Designing a minibinder against an HTH hxlR-type domain-containing protein

The surface this binder covers is mostly helical, a hydrophobic patch with charged residues at its edges. It belongs to an HTH hxlR-type domain-containing protein, and the binder is a three-helix miniprotein of 63 residues. Nothing here has been assayed: the structures and every effect on binding are a model's predictions.

Target sequence: MSLHDTSKSSNCNAMSDVLNRIGDKWSVMVVGMLGRNGTLRFNELKRLINGVSQRMLTLTLRNLERDGLVTRTIYPEVPPRVEYGLTELGKTLQVPISGLWDWSAEHHGSIIDARAIYDARESTVAAAEPRKVAYAGD

Starting binder: MPPFSYYLERFSPEERRAYEDVAEAFAIFLDKHQRGDPDEGEAWERFRAAFAFFLSLFLKSLQ

Predicted starting complex, target first:
């Protein structure tokens, strides 16, 4: 029984699988963008995710599809149109992810201030202060 | 699925504190990522750890 208790092990494995998927920043960003924007084509995702290469986005989408978080839908056009969307499991993960962008946008200034105070207190080992960076456009 | 506000209203104090830590870590990561800051990797790891902890609470509460 205990060597492969499927009910308890399945819950632990699903949690482990979810945690493994968030070990990749591109996966979190893809899930976030699909949640915010709905189904998207590859080039739309690439444009929305700052800094992702075509090769990395391809791998990320493949892994997300393999892990059951993203669906790929092929429309039989000429050339074929391919769109990506969240599965039900992906939507569950997207719920707390969706709040991260909203919270960050609402509290951006407060976070910057809190981080500066924290870094000044904790960063005697890494004493290099950031350059005086103007956050215009950030 | 219910919207995030539904879950936010139902967080225990522990869940709420954990989520606030996640959101703060994410904002730091996102800022560093957009700037190309060399500390982006460390910020990501801090976010990932915070998010994993929050998810352990959040998924348990759904049972």
């Amino acid at each position: 029984m205990s060597l492969h208790d499927t009910s308890k092990s399945s819950n632990c494995n699903a949690m482990s699988d979810v945690l493994n998927r968030i070990g990749d920043k591109w996966s979190v960003m893809v899930v976030g963008m699909l949640g915010r924007n709905g189904t998207l084509r590859f080039n739309e995702l690439k444009r929305l995710i700052n800094g992702v290469s075509q090769r990395m986005l391809t791998l990320t989408l493949r892994n997300l599809e393999r892990d059951g978080l993203v669906t790929r839908t092929i429309y039989p056009e000429v050339p074929p149109r391919v769109e990506y969307g969240l599965t039900e499991l992906g939507k569950t993960l997207q719920v707390p992810i969706s709040g991260l962008w909203d919270w960050s946008a609402e509290h951006h200034g407060s976070i910057i201030d809190a981080r500066a105070i924290y870094d000044a207190r904790e960063s005697t080992v890494a004493a290099a202060e950031p350059r005086k960076v103007a956050y215009a456009g950030d | 699925m219910p919207p995030f506000s539904y879950y936010l209203e139902r967080f225990s104090p522990e869940e709420r504190r954990a989520y606030e830590d996640v959101a703060e870590a994410f904002a730091i990561f996102l800022d560093k990522h957009q700037r190309g800051d060399p500390d982006e990797g460390e910020a990501w790891e801090r976010f990932r750890a915070a998010f994993a902890f929050f998810l352990s609470l959040f998924l348990k509460s759904l049972q």

At the outset, the binder's first helix lies by the target's V95, P96 and G99. Its second runs past the target's L100, W101 and W103 toward K25 and M29, and its third follows the target from V28 back to M15, also touching L93 to I97. Each round makes replacements in the best design so far and is compared with it.

Round 1 tries E9K. Owing to this replacement, the complex is predicted to strengthen, and it is kept. Neither side chain at this first-helix position holds a steady contact with the target, so the contacts do not explain the gain.

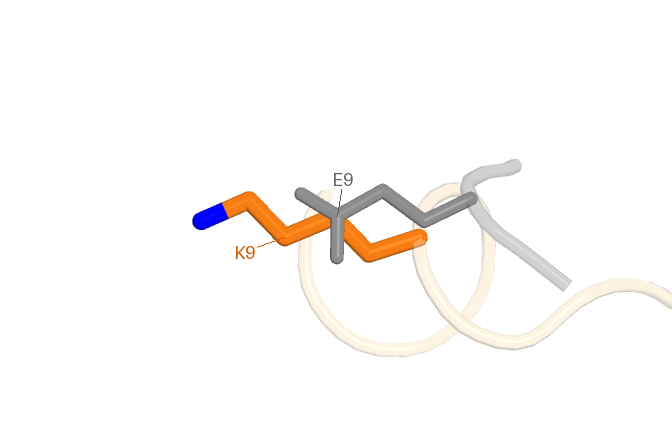
E9K, with no target residue near enough to draw; in the close-ups, old side chains are gray, new ones orange and target residues blue. Dashes in these pictures mark polar contacts in a single prediction; the discussion ignores those that don't recur across predictions.

Round 2 tries L59Y, in the third helix. Predicted affinity turns out higher, and the tyrosine stays. Leucine touched only the target's M15. Tyrosine keeps that contact, reaches V18 and T92, and hydrogen bonds to T92 and the backbone of L93. A ring with a polar tip seems to suit this mix of greasy and polar groups.

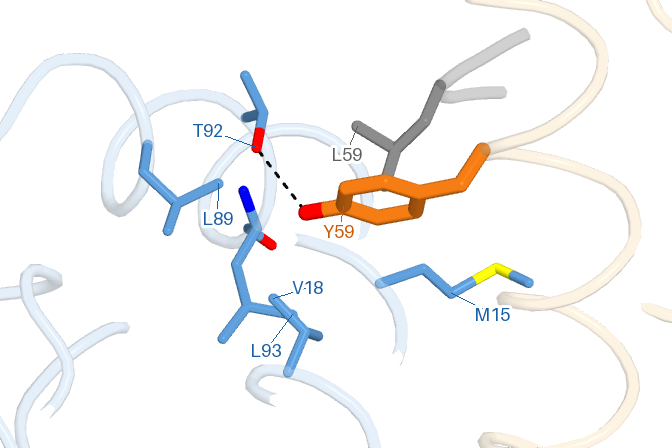
L59Y beside the target's M15, V18, T92 and L93.

Round 3 combines Y7L, V22L, F47G and Y59D. Relative to the best design so far, they make the modelled interaction far weaker, with no reliable placement of the binder. Y7 had rested on the target's V95, and V22 and F47 on its L100. Glycine removes a ring and can destabilize a helix, while aspartate puts a charge where Y59 met the target's M15 and V18. Either could hurt, but neither is isolated.

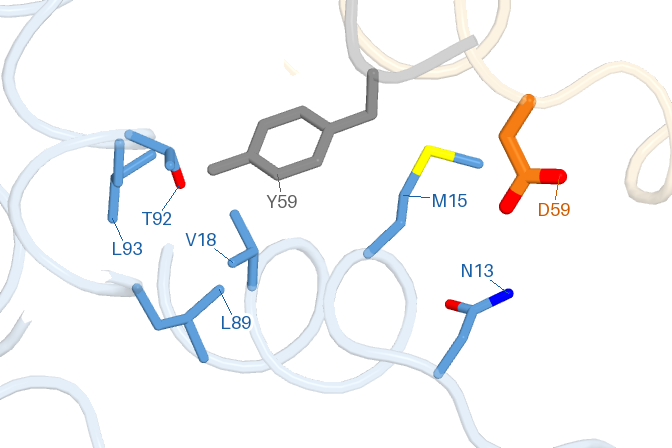
Y59D, overlaid on the earlier pose, near the target's M15, V18, T92 and L93.

Round 4 brings Y19W, E24M, F26L and F51Y, which add up to a large predicted setback and an uncertain binding mode. E24 only grazed the target, but the other three lay on its hydrophobic patch: Y19 at P96, G99 and L100, F26 at L100 and W101, and F51 among I22, L93, P96 and I97. A hydroxyl may be hard to bury at 51, though it is only one suspect.

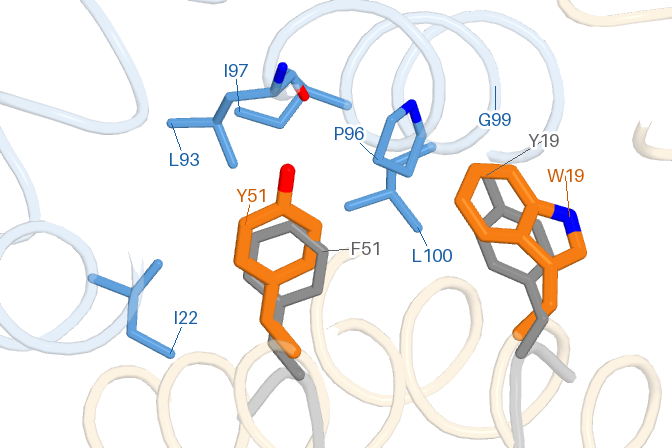
F51Y and Y19W, overlaid on the earlier pose, with the target's I22, L93, P96, I97, G99 and L100.

Round 5 pairs Y19S with F26M. In this variant, binding is expected to be strongly disfavoured, and the model cannot settle on a complex. Both replacements take a ring away from the target's L100, which may leave it poorly covered by a small serine and a flexible methionine.

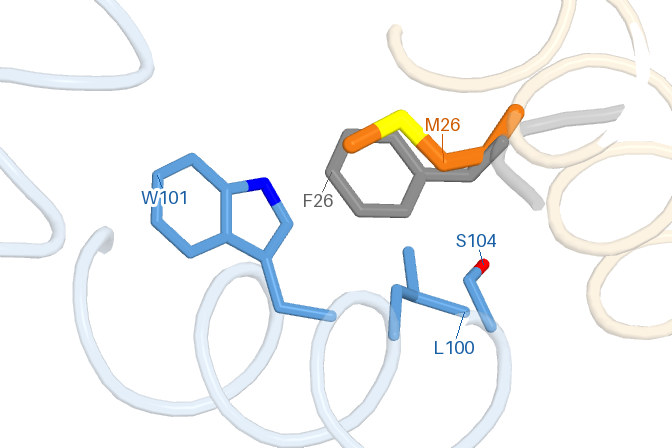
F26M facing the target's L100, W101 and S104.

Carrying F26S and L55W, the round 6 design is predicted to be a far weaker binder, again without a dependable pose. Serine gives up the ring that met the target's L100 and W101, while tryptophan must fit where leucine sat among its L19, I22 and L93. A cavity, crowding or both could be responsible.

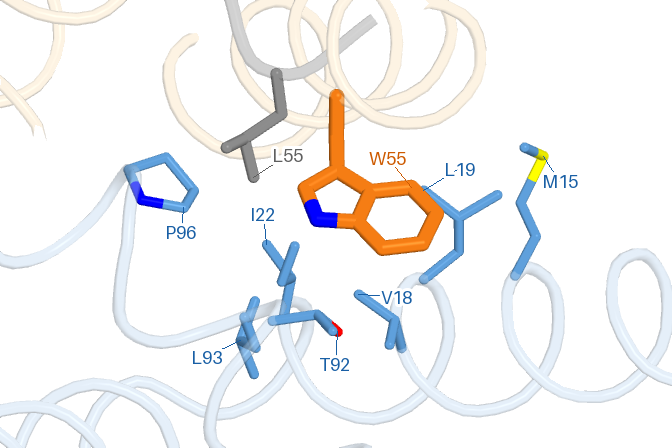
L55W among the target's V18, L19, I22, L93 and P96.

Round 7 makes I28V, E40Y, F54Y and L62F. Owing to this set, the modelled complex weakens greatly and its arrangement becomes unclear. I28 and L62 had no lasting target contact, and F54 touched the target's P96. E40Y removes the salt bridge to the target's K25, a plausible cost that cannot be separated from the rest.

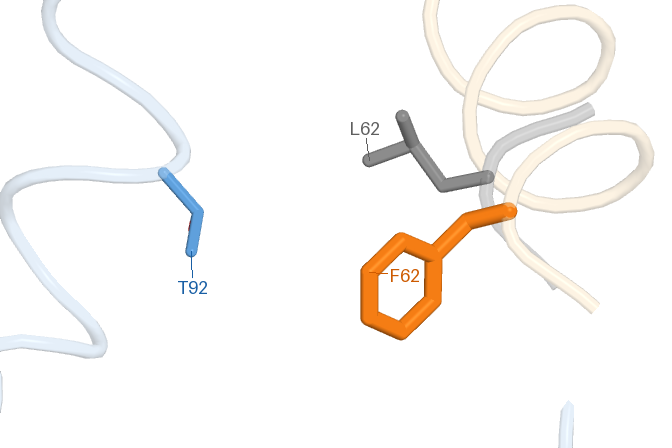
L62F near the target's T92.

Round 8 tests F58L alone. Predicted affinity comes out far lower, with no trustworthy docking. The binder's F58, in the third helix, lay against the target's V95 and P96. Aromatic faces stack well on proline, and leucine, though hydrophobic, probably cannot supply that broad, flat surface.

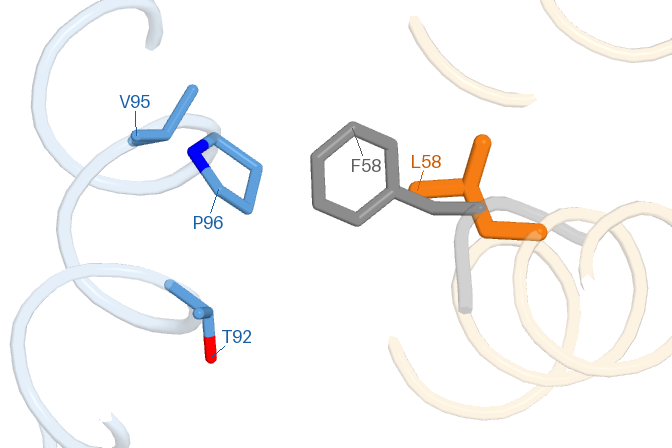
F58L, overlaid on the earlier pose, beside the target's T92, V95 and P96.

Round 9 tries L55A, which makes the computed interaction weaker than in the best design so far. Leucine touched the target's L19, I22 and L93, whereas alanine reaches only L19. One turn along, the binder's Y59 loses the target's V18 and exchanges its hydrogen bond to T92 for one to that residue's backbone. The leucine appears to fill a hollow that a methyl group cannot.

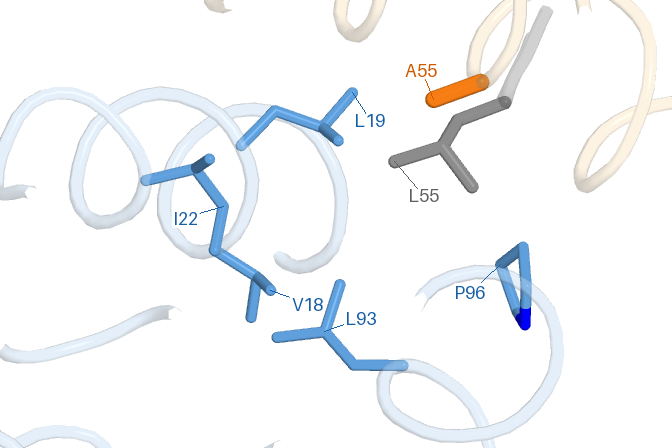
L55A with the target's V18, L19, I22, L93 and P96.

Round 10 combines M1Q, A27S, I28V and F47V. The prediction is a major setback, with the binder's position left in doubt. M1 had touched the target's T92 and V95, A27 its S104 and F47 its L100, while I28 had no steady partner. Each replacement is smaller or more polar, so lost hydrophobic contact is a reasonable guess.

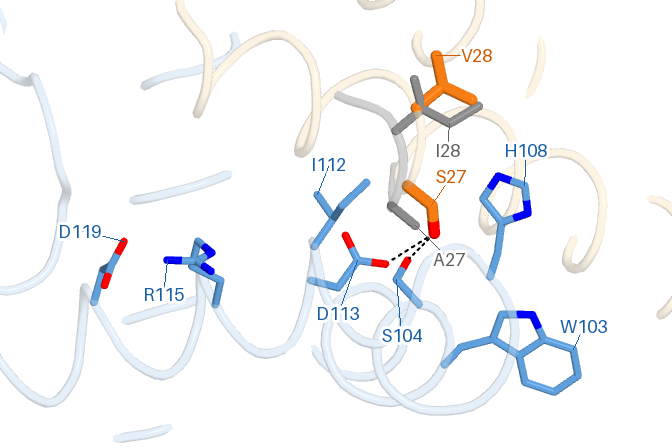
A27S and I28V near the target's W103, S104, H108, I112 and R115.

Round 11 pairs Y19F with S56I. Here the interaction is predicted to be strongly favoured, and both are carried forward. Phenylalanine gives up the tyrosine's hydrogen bonds to the target backbone at P96 and L100, along with its P96 contact, but keeps G99 and L100 and adds W103. Isoleucine meets the target's M15, which serine was no longer holding. Elsewhere, the binder's L30 gains the target's W101, and R48 hydrogen bonds to the backbone of the target's L19. Better hydrophobic matching may outweigh the lost bonds, though the credit belongs to the pair.

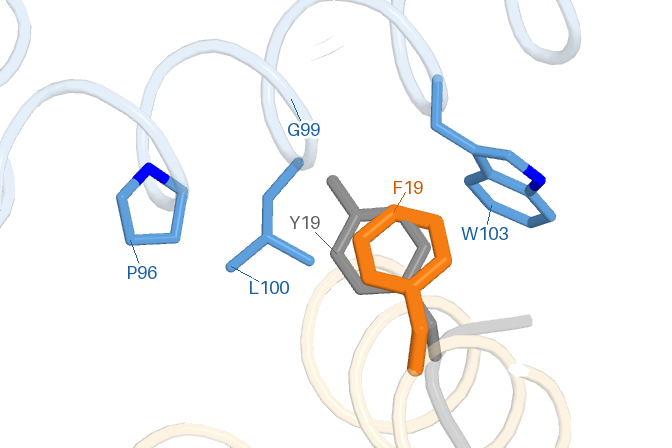
Y19F against the target's P96, G99, L100 and W103.

Carrying A23Y, the round 12 design is expected to be a much weaker binder. Alanine, in the second helix, sat against the target's W103, and tyrosine extends to S104 and I111 as well. But the binder's L30, H33 and F51 lose the target's W101, M29 and L93, respectively. The bulky ring seems to prop the surfaces apart.

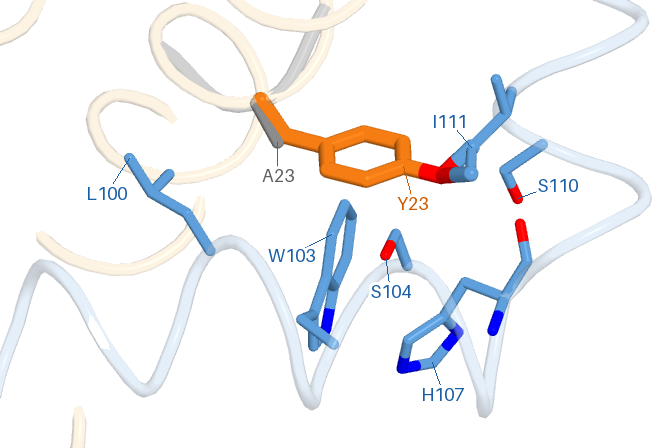
A23Y near the target's W103, S104 and I111, with the earlier binder overlaid on the new pose.

Round 13 tries H33N, and the predicted complex weakens sharply as a result. Histidine, toward the end of the second helix, lay against the target's W26 and M29, whereas asparagine only brushes K25. The binder's Y59 gains hydrogen bonds, but R48 loses one to the target's G23 backbone and F51 loses L93. The imidazole probably offers a surface that a small amide cannot replace.

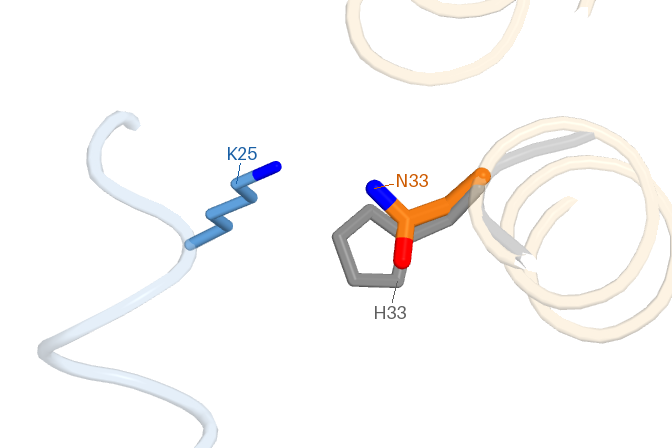
H33N by the target's K25, with the earlier binder overlaid on the new pose.

Round 14 makes V22Y, A23I, H33D and F58M. Computed affinity is far lower, and no convincing complex emerges. Larger side chains go in opposite the target's L100 and W103, while rings are withdrawn from its W26, M29 and P96. This echoes the single replacements at 23, 33 and 58, without showing which matters most here.

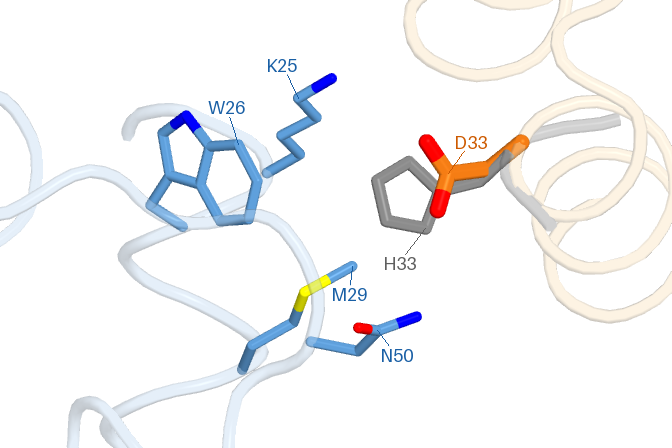
H33D, overlaid on the earlier pose, with the target's K25, W26, M29 and N50.

Round 15 pairs F29L with F58W. Against the best design so far, the predicted interaction is much weaker. Leucine drops the phenylalanine's contacts with the target's K25 and M29, and the binder's H33 also loses M29. Tryptophan at 58 keeps the target's P96 and adds V95. The contacts point toward position 29, but the tryptophan is not cleared.

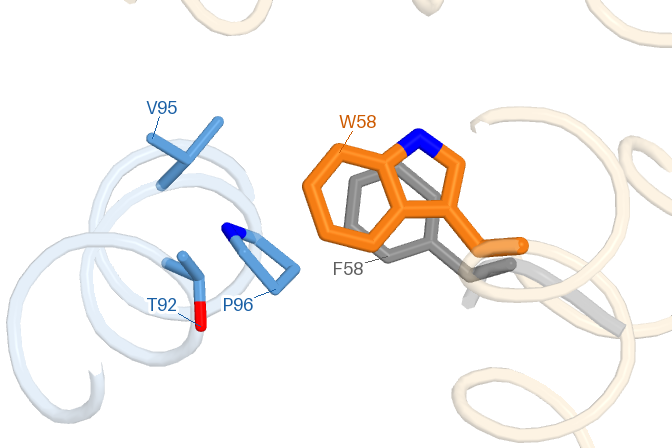
F58W beside the target's T92, V95 and P96.

Round 16 tries Y59W, a predicted setback. In the current complex, tyrosine touches the target's T92 and hydrogen bonds to its backbone. Tryptophan keeps both interactions, reaches V18 and L93, and adds another hydrogen bond to T92. The contacts look richer, so they do not account for the result.

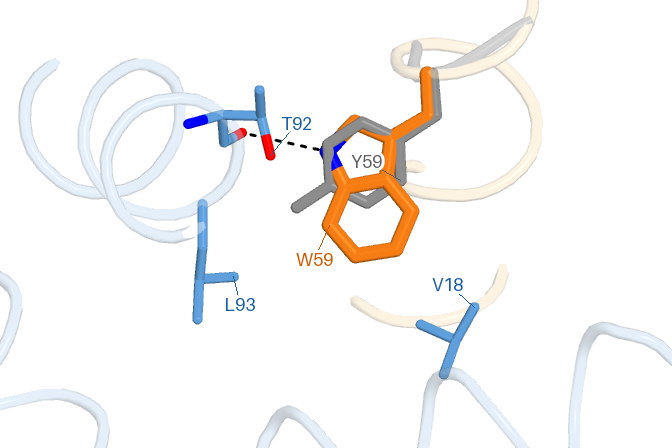
Y59W with the target's V18, T92 and L93, the earlier binder overlaid on the new pose.

Round 17 combines M1P, L8R, H33N and W44F, and binding is modelled as heavily disfavoured. Proline keeps the target's V95 but loses T92, and arginine merely skims W103. Phenylalanine holds the target's D24 and K25 without the tryptophan's reach to I22 and V28. Asparagine again abandons W26 and M29, and since H33N was costly alone, the others are hard to judge.

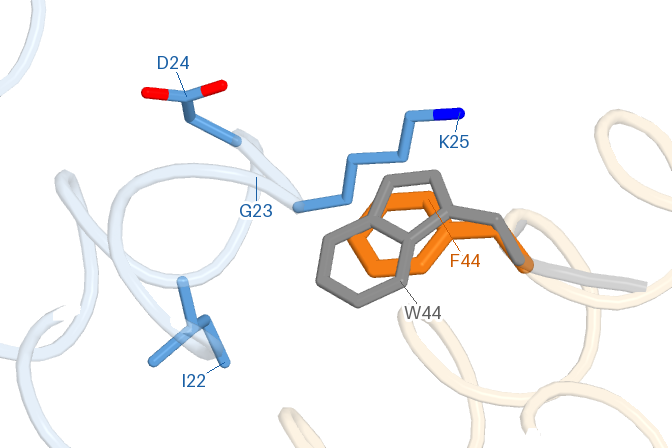
W44F near the target's I22, G23, D24 and K25, with the earlier binder overlaid on the new pose.

Carrying P2K, V22A, F29W and F53Y, the round 18 design is predicted to be a stronger binder, and all four are kept. Tryptophan retains the phenylalanine's contacts with the target's K25 and M29, perhaps covering them more fully. Positions 2 and 53 only graze the target's V95 and M15, before and after. Alanine at 22 loosens the contact with L100, and the binder's M1 picks up the target's K91. No single replacement can be credited.

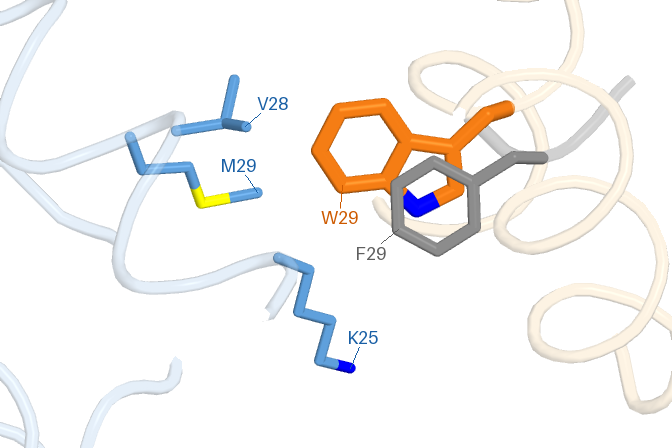
F29W against the target's K25, V28 and M29.

Round 19 pairs I28Q with W29Y. Owing to these, the complex is expected to weaken greatly. Glutamine loses the contact that isoleucine now makes with the target's R115. Tyrosine gives up the target's M29 and scarcely reaches K25, while the binder's H33 loses W26, M29 and its hydrogen bond to the N50 backbone. This suggests that positions 29 and 33 hold their edge together, although I28Q may contribute.

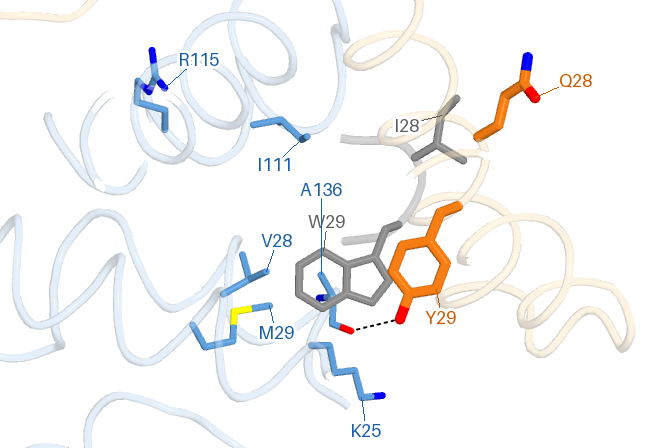
W29Y and I28Q with the target's K25, V28, M29, I111 and R115.

The best design overall is that of round 18, carrying P2K, E9K, Y19F, V22A, F29W, F53Y, S56I and L59Y. It is predicted to bind far better than the starting design, with a confidently modelled interface.

Final binder: MKPFSYYLKRFSPEERRAFEDAAEAFAIWLDKHQRGDPDEGEAWERFRAAFAYFLILFYKSLQ

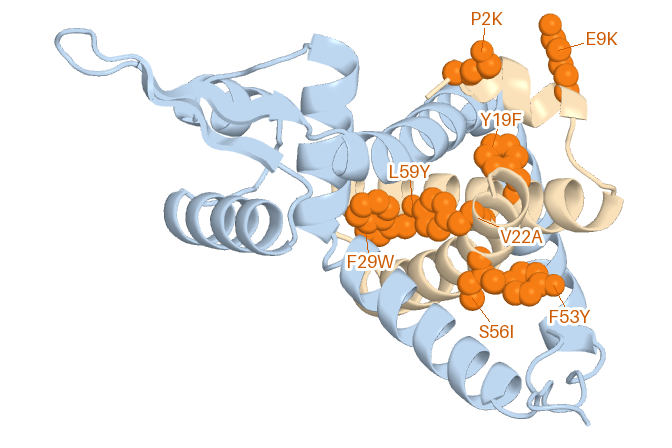
The whole final complex, with the target pale blue, the binder pale orange and side chains that differ from the start as orange spheres.

What the predictions favour on this target is closely fitted hydrophobic cover, much of it aromatic. Single replacements give the clearest guidance: phenylalanine at binder position 58 against the target's P96, histidine at 33 against W26 and M29, leucine at 55 beside I22, a small alanine at 23 against W103, and tyrosine at 59 by T92. Lysine is preferred to glutamate at 9, for reasons the contacts do not reveal.

With less certainty, since they changed only in groups, the predictions favour the binder's F19, F26, F47 and F51 around the target's L100, I56 on M15, and W29 and W44 around K25, with E40 supplying the salt bridge. They argue against stripping rings from the interface, shrinking 55, or adding bulk at 23. They also caution against judging by contacts alone, since A23Y and Y59W each touch more of the target and are both predicted to bind less well.